# A Minibinder Against L-Dopachrome Isomerase

Our target is L-dopachrome isomerase from Eubacteriales, or possibly one domain of it. The site is built mostly from loops, with some strand residues, and facing it is a helical minibinder of 71 residues. Every structure and outcome here is computed; nothing comes from measurement.

The target sequence: MPFIHVRTSGKISAEQKQELKADFGKQIGLLPGKTEQWLMIQFEEGCGLYFQGNEDPCALLDISVYGGAGSEAYENLTRALSGDIEKVLGIPGNRIYVKYAETEYWGWNKENF

The starting binder: MSLAERMKALKEEIAEFIEEYGVDWKDLRAEVKMAYRSYVDGSINLSEEEFEELLEKYRAEFERRKAEVLS

In silico complex, binder last:
């Protein structure tokens, strides 16, 4: 049930989206019990996004989770996803935020869990 | 047992453990519920082999969490 929302000031090519999708699908299992089968990913490019008061390439990964993981699992996922963004988009790691929000309600197929 | 019956059994075992031990494993319960319902209604986009791999992954995670609780 995880949702990864990628926001960046830069553009993301179709090839880059496919590569990130594949990488994120592989990495999501770092959260115990999560699988690519129920993973949703959104790429939001060309945002008016500033970090440290400047327009240099930056990104925010806004991650929603139903059923939380431990801090170690989140640390491992943050490391992996930041590395993927740096590798594929060329955005330096010190300009990448990763944020987690755990939610109590998540619906699927016309019902809440 | 069929794959459907095995996933249903896992779903029921998880529900029973949650009830007995009061653990907050709503994520695992939801994952297995989605897999089971999608398989039986034919909407799951997995081969039989891939679905069995998914079942085994959920079973392993259930056993891992149980071991932590019972240790």
């Amino acid at each position: 049930m995880p949702f990864i929302h990628v926001r960046t000031s830069g553009k993301i090519s179709a090839e880059q989206k496919q590569e990130l999708k594949a990488d994120f699908g592989k990495q999501i299992g770092l959260l115990p019990g999560k699988t690519e089968q129920w993973l949703m990913i959104q790429f939001e490019e060309g945002c008016g996004l500033y970090f440290q008061g400047n327009e240099d390439p930056c990104a925010l990964l806004d991650i929603s989770v139903y059923g939380g993981a431990g801090s170690e699992a989140y640390e491992n996922l943050t490391r992996a996803l930041s590395g993927d963004i740096e590798k594929v988009l060329g955005i330096p790691g010190n300009r990448i935020y990763v944020k987690y929000a755990e939610t109590e309600y998540w619906g699927w197929n016309k019902e809440n869990f | 047992m069929s794959l459907a019956e095995r996933m249903k059994a896992l779903k029921e075992e998880i529900a029973e453990f949650i009830e007995e031990y009061g653990v907050d494993w709503k994520d695992l319960r939801a994952e297995v519920k989605m897999a089971y319902r999608s398989y039986v209604d034919g909407s799951i986009n997995l081969s039989e082999e891939e679905f069995e791999e998914l079942l085994e992954k959920y079973r392993a995670e259930f056993e891992r969490r149980k071991a932590e609780v019972l240790s």

Each round mutates the best design so far, which we'll call the template.

## Helix 2 and its neighbors

Round 1 puts phenylalanine in place of both Lys26 and Asp27 on the binder's helix 2. Lys26 rests against the target's Tyr66 and Gly67, while Asp27 touches Gly67 and forms a salt bridge with target Lys34. Here's what the pair does to this binder: it lowers predicted affinity. The variant has no reliable modelled placement, but trading a charge pair for bulky rings is a plausible cost.

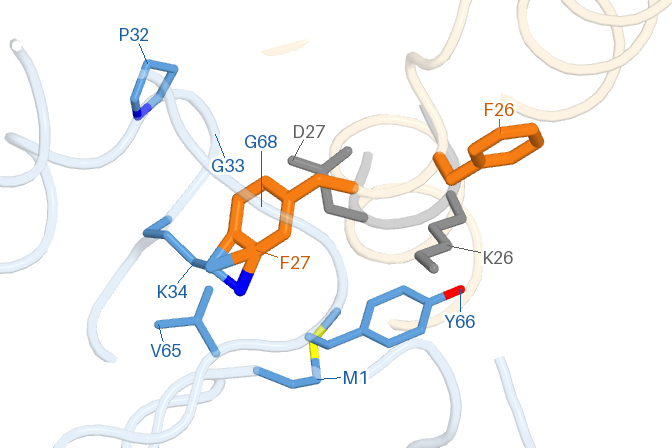
Phenylalanine in place of Lys26 and Asp27, with old side chains gray, new ones orange, and target residues, including Lys34 and Tyr66, blue. Each close-up shows one of several predicted models, with close polar atoms joined by dashes; the text counts only contacts that most of the models share.

Round 2 tries leucine in place of Ile44 and glutamate in place of Asn45, in a binder loop. Ile44 only grazes the target's Gln37, and Asn45 has no regular partner. With these mutations, affinity will probably decrease. The new arrangement is uncertain, and such slight original contacts don't explain the loss.

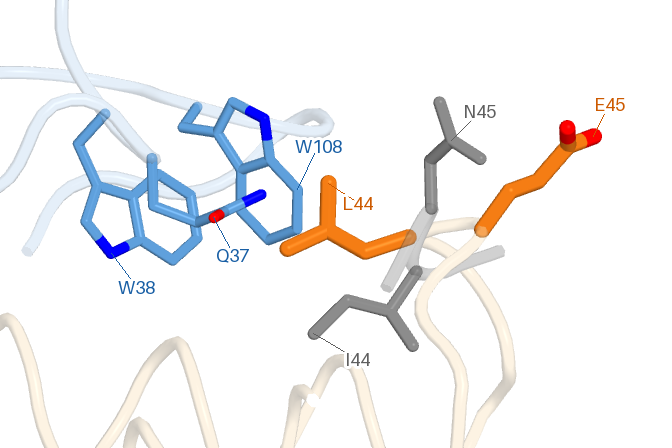
Leucine in place of Ile44 and glutamate in place of Asn45, with target Gln37, Trp38 and Trp108.

Round 3 puts glutamate in place of Ala30, which nestles from helix 2 against the target's Met1, Tyr66 and Phe113. Predicted binding after this mutation is weaker. We can't place the glutamate with confidence, but a longer, charged side chain probably fits poorly among these largely nonpolar neighbors.

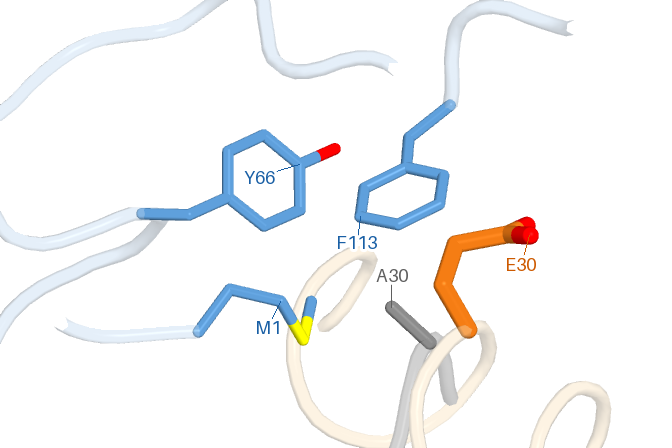
Glutamate in place of Ala30, beside target Met1, Tyr66 and Phe113.

Round 4 combines phenylalanine in place of Ala35, on helix 2, with aspartate in place of Glu61, on helix 3. Ala35 brushes the target's Trp38, and Glu61 lies against its Pro32 and Gly33. For this variant, binding probably deteriorates. No dependable complex emerges. The ring may crowd its surroundings, or the shorter acid may fall short of the target loop.

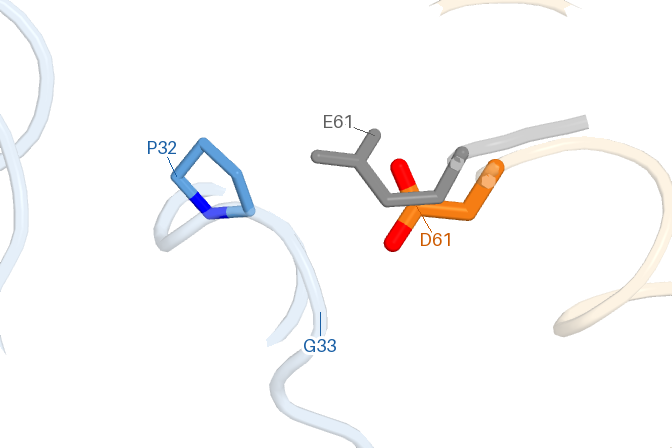
Aspartate in place of Glu61, near target Pro32 and Gly33.

Round 5 has alanine in place of Asp27, the partner of target Lys34, and leucine in place of Ala30, beside target Met1, Tyr66 and Phe113. This yields a binder expected to grip less firmly than the template. Its position is unresolved. Alanine cannot make the salt bridge, and leucine may be too large, so either could be responsible. The starting design remains our template.

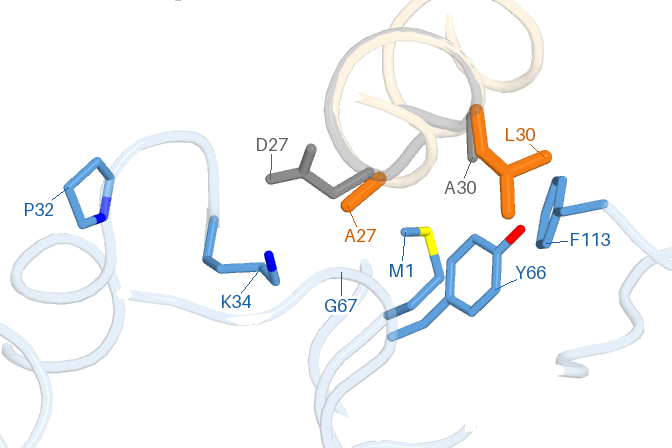
Alanine in place of Asp27 and leucine in place of Ala30, overlaid on the earlier pose with target Met1, Lys34, Tyr66 and Phe113.

## The aromatic patch and the outlying helix

Round 6 brings tyrosine in place of Lys33, on helix 2, and arginine in place of Glu50, on helix 3. Lys33 forms a salt bridge with the target's Glu111, while Glu50 has no lasting contact. Here's what these mutations do: they raise predicted affinity, and both enter the template.

Tyr33 lies against the target's Trp108 and Phe113 and hydrogen bonds to Glu111. Arg50 hydrogen bonds to target Gln37, which binder Leu54 now touches too, although binder Glu31 loses its hydrogen bond to target Trp38. Tyrosine seems to suit this spot, offering a ring to the aromatics and a hydroxyl to the acid, but we can't separate its share from arginine's.

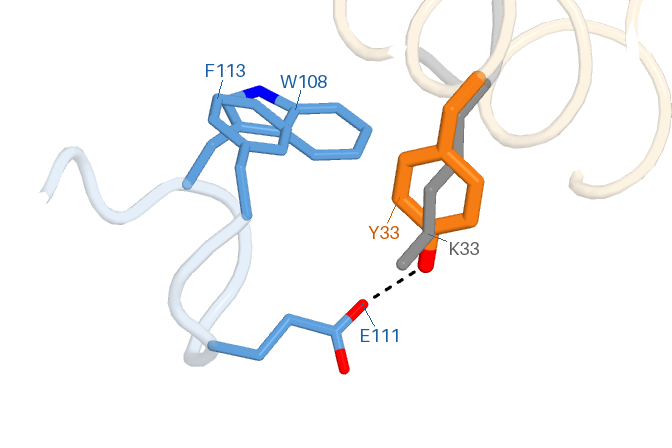
Tyrosine in place of Lys33, with target Trp108, Glu111 and Phe113.

Round 7 puts glutamate in place of Ala15, a helix 1 residue with no consistent target contact. In this event, affinity will probably stay about where it is. The glutamate finds no partner either, which likely explains the indifference, and the template keeps alanine.

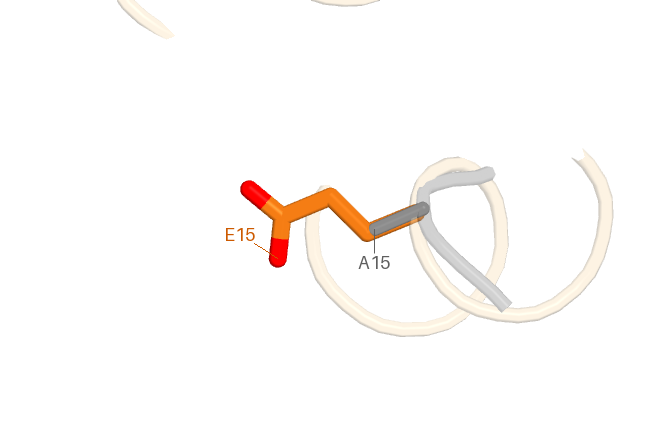
Glutamate in place of Ala15, with no target residue near enough to draw.

## Across the two contact helices

Round 8 puts isoleucine in place of both Lys26 and Met34. Lys26 leans on target Tyr66 and Gly67, and Met34 reaches from helix 2 among the target's Met1, Trp38, Trp108 and Phe113. Computed binding afterward is far weaker, with no trustworthy geometry to inspect. Isoleucine branches close to the backbone, so it may fail to follow the path of flexible methionine, though the lost lysine could matter too.

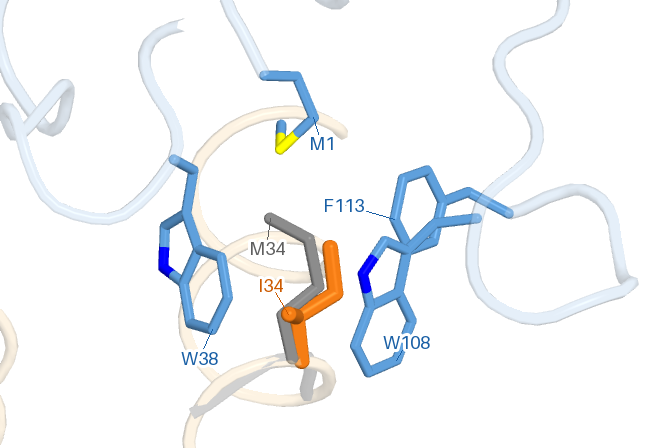
Isoleucine in place of Met34, overlaid on the earlier pose with target Met1, Trp38, Trp108 and Phe113.

Round 9 tries leucine in place of both Lys26, next to target Tyr66 and Gly67, and Arg50, hydrogen bonded to target Gln37. For the double leucine variant, binding probably deteriorates. Its contacts can't be read reliably. Leucine's side chain offers neither charge nor hydrogen bonds, which may be missed at either position.

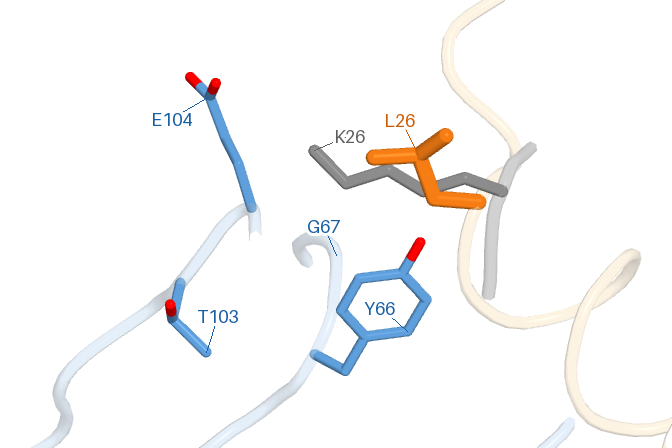
Leucine in place of Lys26, near target Tyr66, Gly67, Thr103 and Glu104.

Round 10 puts lysine in place of Glu61, which sits against the target's Pro32 and Gly33. That yields a binder predicted to grip far less firmly than the template, with no settled placement. The old contacts alone don't explain so large a drop. Perhaps the new positive charge is unwelcome near target Lys34 and the binder's own Arg65.

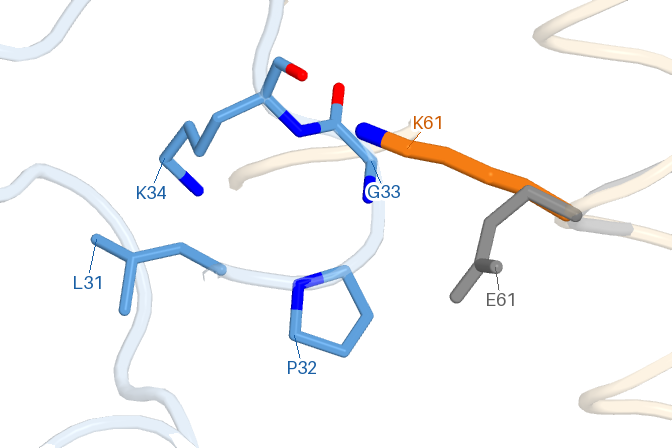
Lysine in place of Glu61, overlaid on the earlier pose with target Pro32, Gly33 and Lys34.

Round 11 tests phenylalanine in place of Asp27 by itself. Remember that this aspartate touches target Gly67 and pairs with target Lys34. Here's what the mutation does: it sharply lowers predicted affinity. We get no convincing complex, but every variant lacking Asp27 has now fared worse, whether the replacement is small or large. That points to the salt bridge.

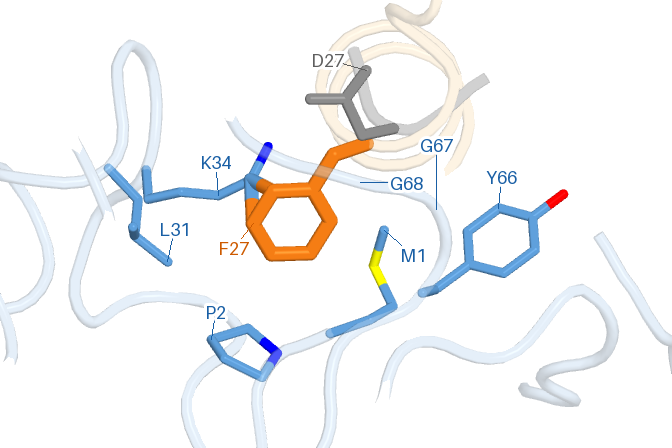
Phenylalanine in place of Asp27, with target Met1, Lys34, Tyr66 and Gly67.

Round 12 has lysine in place of Glu31 and phenylalanine in place of Met34, both on helix 2. Glu31 touches target Met1 and Trp38 and hydrogen bonds to the Met1 backbone, while Met34 sits between Met1 and the target's aromatic rings. With this pair, affinity will probably decrease steeply. The new contacts are unclear; the reversed charge, the rigid ring or both could disrupt the middle of the interface.

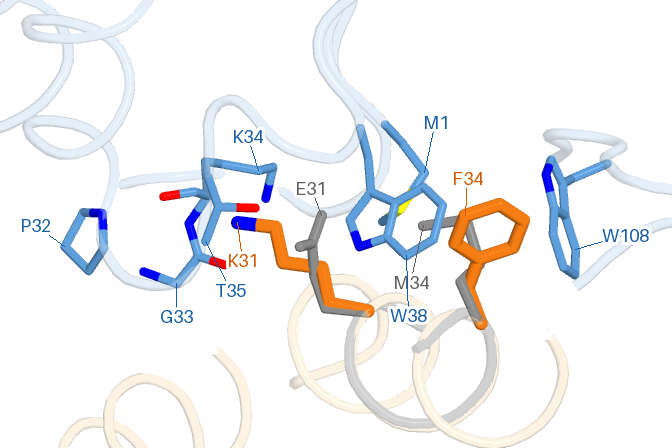
Lysine in place of Glu31 and phenylalanine in place of Met34, overlaid on the earlier pose with target Met1, Lys34, Trp38 and Trp108.

Round 13 puts serine in place of Met34, in that same nonpolar cluster, and tryptophan in place of Tyr58. From helix 3, Tyr58 touches target Thr35 and hydrogen bonds to target Trp38. Predicted binding after these mutations is far weaker, and the binder's placement is doubtful. Serine probably leaves a gap, and tryptophan lacks tyrosine's hydroxyl. All the Met34 replacements come with another mutation, so the case for methionine is only suggestive.

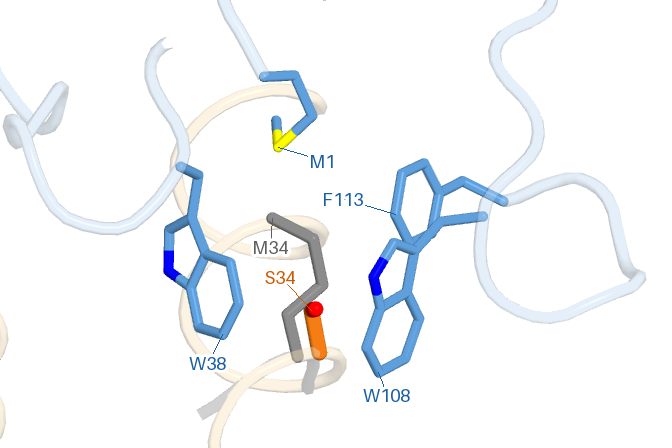
Serine in place of Met34, overlaid on the earlier pose with target Met1, Trp38, Trp108 and Phe113.

## The target loops around Thr35 and Trp108

Round 14 brings phenylalanine in place of Trp25 and aspartate in place of Glu31. Trp25, in a binder loop, has no persistent target contact, while Glu31 meets target Trp38 and Met1, including that backbone hydrogen bond. For this variant, binding probably improves, and both mutations join the template.

Phe25 also stays clear of the target. Asp31 keeps Trp38 but gives up Met1, and binder Arg65 comes close to the like charge of target Lys34. These contacts don't account for the gain, and we can't credit either mutation alone.

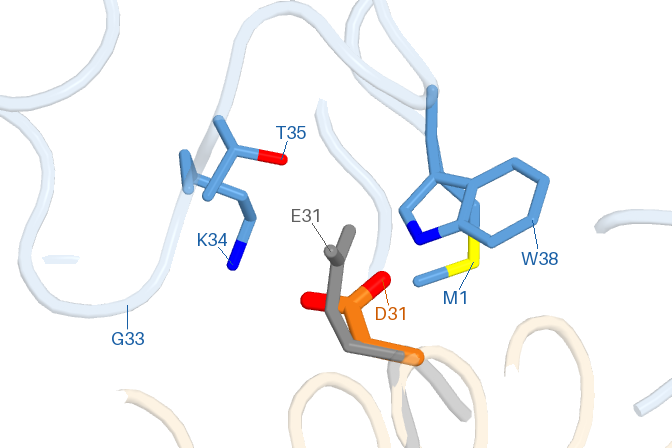
Aspartate in place of Glu31, with target Met1, Lys34, Thr35 and Trp38.

Round 15 puts isoleucine in place of Lys57, a helix 3 residue that only skims target Thr35. This yields a binder expected to grip far more firmly than the template, and we carry it forward.

Ile57 settles against the target's Gly33 and Thr35. Elsewhere, binder Ile44 and Leu46 gain contact with target Trp38 and Gln37, respectively. Binder Lys26 shifts from target Gly67 to Glu104, and binder Arg50 loses its hydrogen bond to Gln37. A compact nonpolar side chain probably covers this loop better than a mobile lysine, and may subtly reseat the binder.

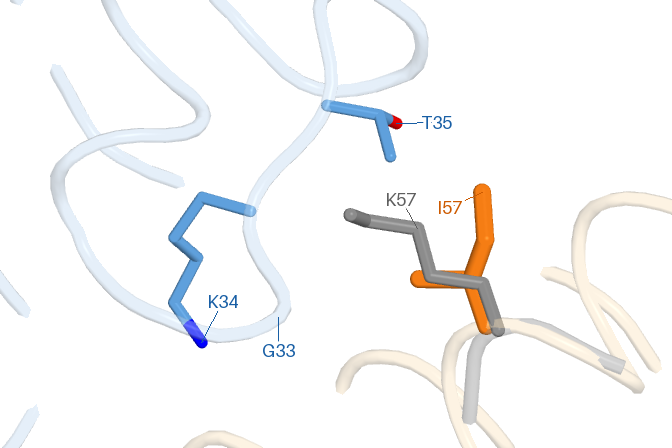
Isoleucine in place of Lys57, beside target Gly33, Lys34 and Thr35.

Round 16 tries tryptophan in place of Phe25 and lysine in place of Tyr33, restoring the starting residues. Phe25 has no regular target partner, and Tyr33 rests on target Trp108 and Phe113. Here's what this does to the binder: it lowers predicted affinity, so the template stands.

Lys33 regains its salt bridge with target Glu111 but lacks the aromatic contacts, and Trp25 stays unengaged. Binder Lys26 swings from target Glu104 back to Gly67, binder Asp27 leaves target Tyr66, and binder Arg65 loses its hydrogen bond to the backbone of target Pro32. Together with round 6, this suggests that ring packing is worth more than a charge pair at position 33, though neither round isolates it.

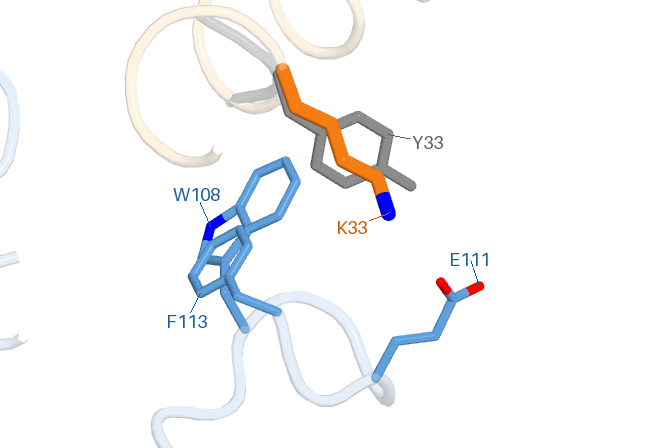
Lysine in place of Tyr33, with target Trp108, Glu111 and Phe113.

## The whole interface

The best design comes from round 15 and is predicted to bind far better than the start. It carries Phe25, Asp31, Tyr33, Arg50 and Ile57.

Its sequence: MSLAERMKALKEEIAEFIEEYGVDFKDLRADVYMAYRSYVDGSINLSEERFEELLEIYRAEFERRKAEVLS

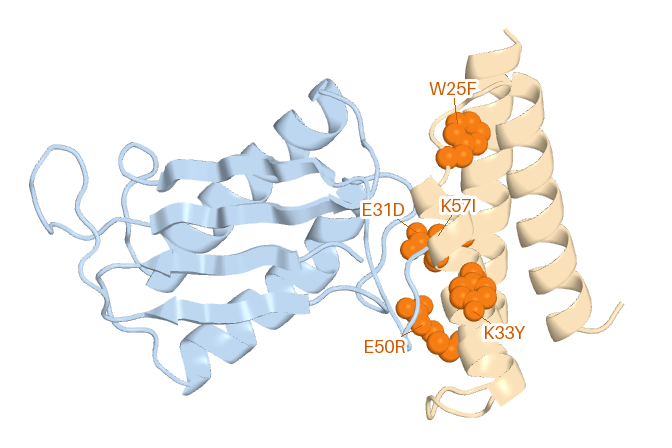
The final complex, with the target pale blue, the binder pale orange, and side chains that differ from the start as orange spheres.

So what does this target want? On the binder's helix 2, the predictions favor a largely nonpolar center: small Ala30, aromatic Tyr33 and flexible Met34, set against the target's Met1 and aromatic rings. Around it they favor complementary charges. In the final model, binder Asp27 and Asp31 pair with target Lys34, binder Lys26 with target Glu104, and binder Arg37 with target Glu111.

On helix 3, they favor nonpolar isoleucine at 57, the clearest single gain, in a design that retains Glu61 and the hydrogen bonds of Tyr58 and Arg65. The binder's Ile44, Leu46 and Leu54 add nonpolar cover over target Gln37 and Trp38.

The predictions argue most directly against glutamate at binder position 30, phenylalanine at 27 and lysine at 61. With less certainty, because those mutations come in pairs, they also discourage replacing Lys26 or Met34, or reversing the charge at 31.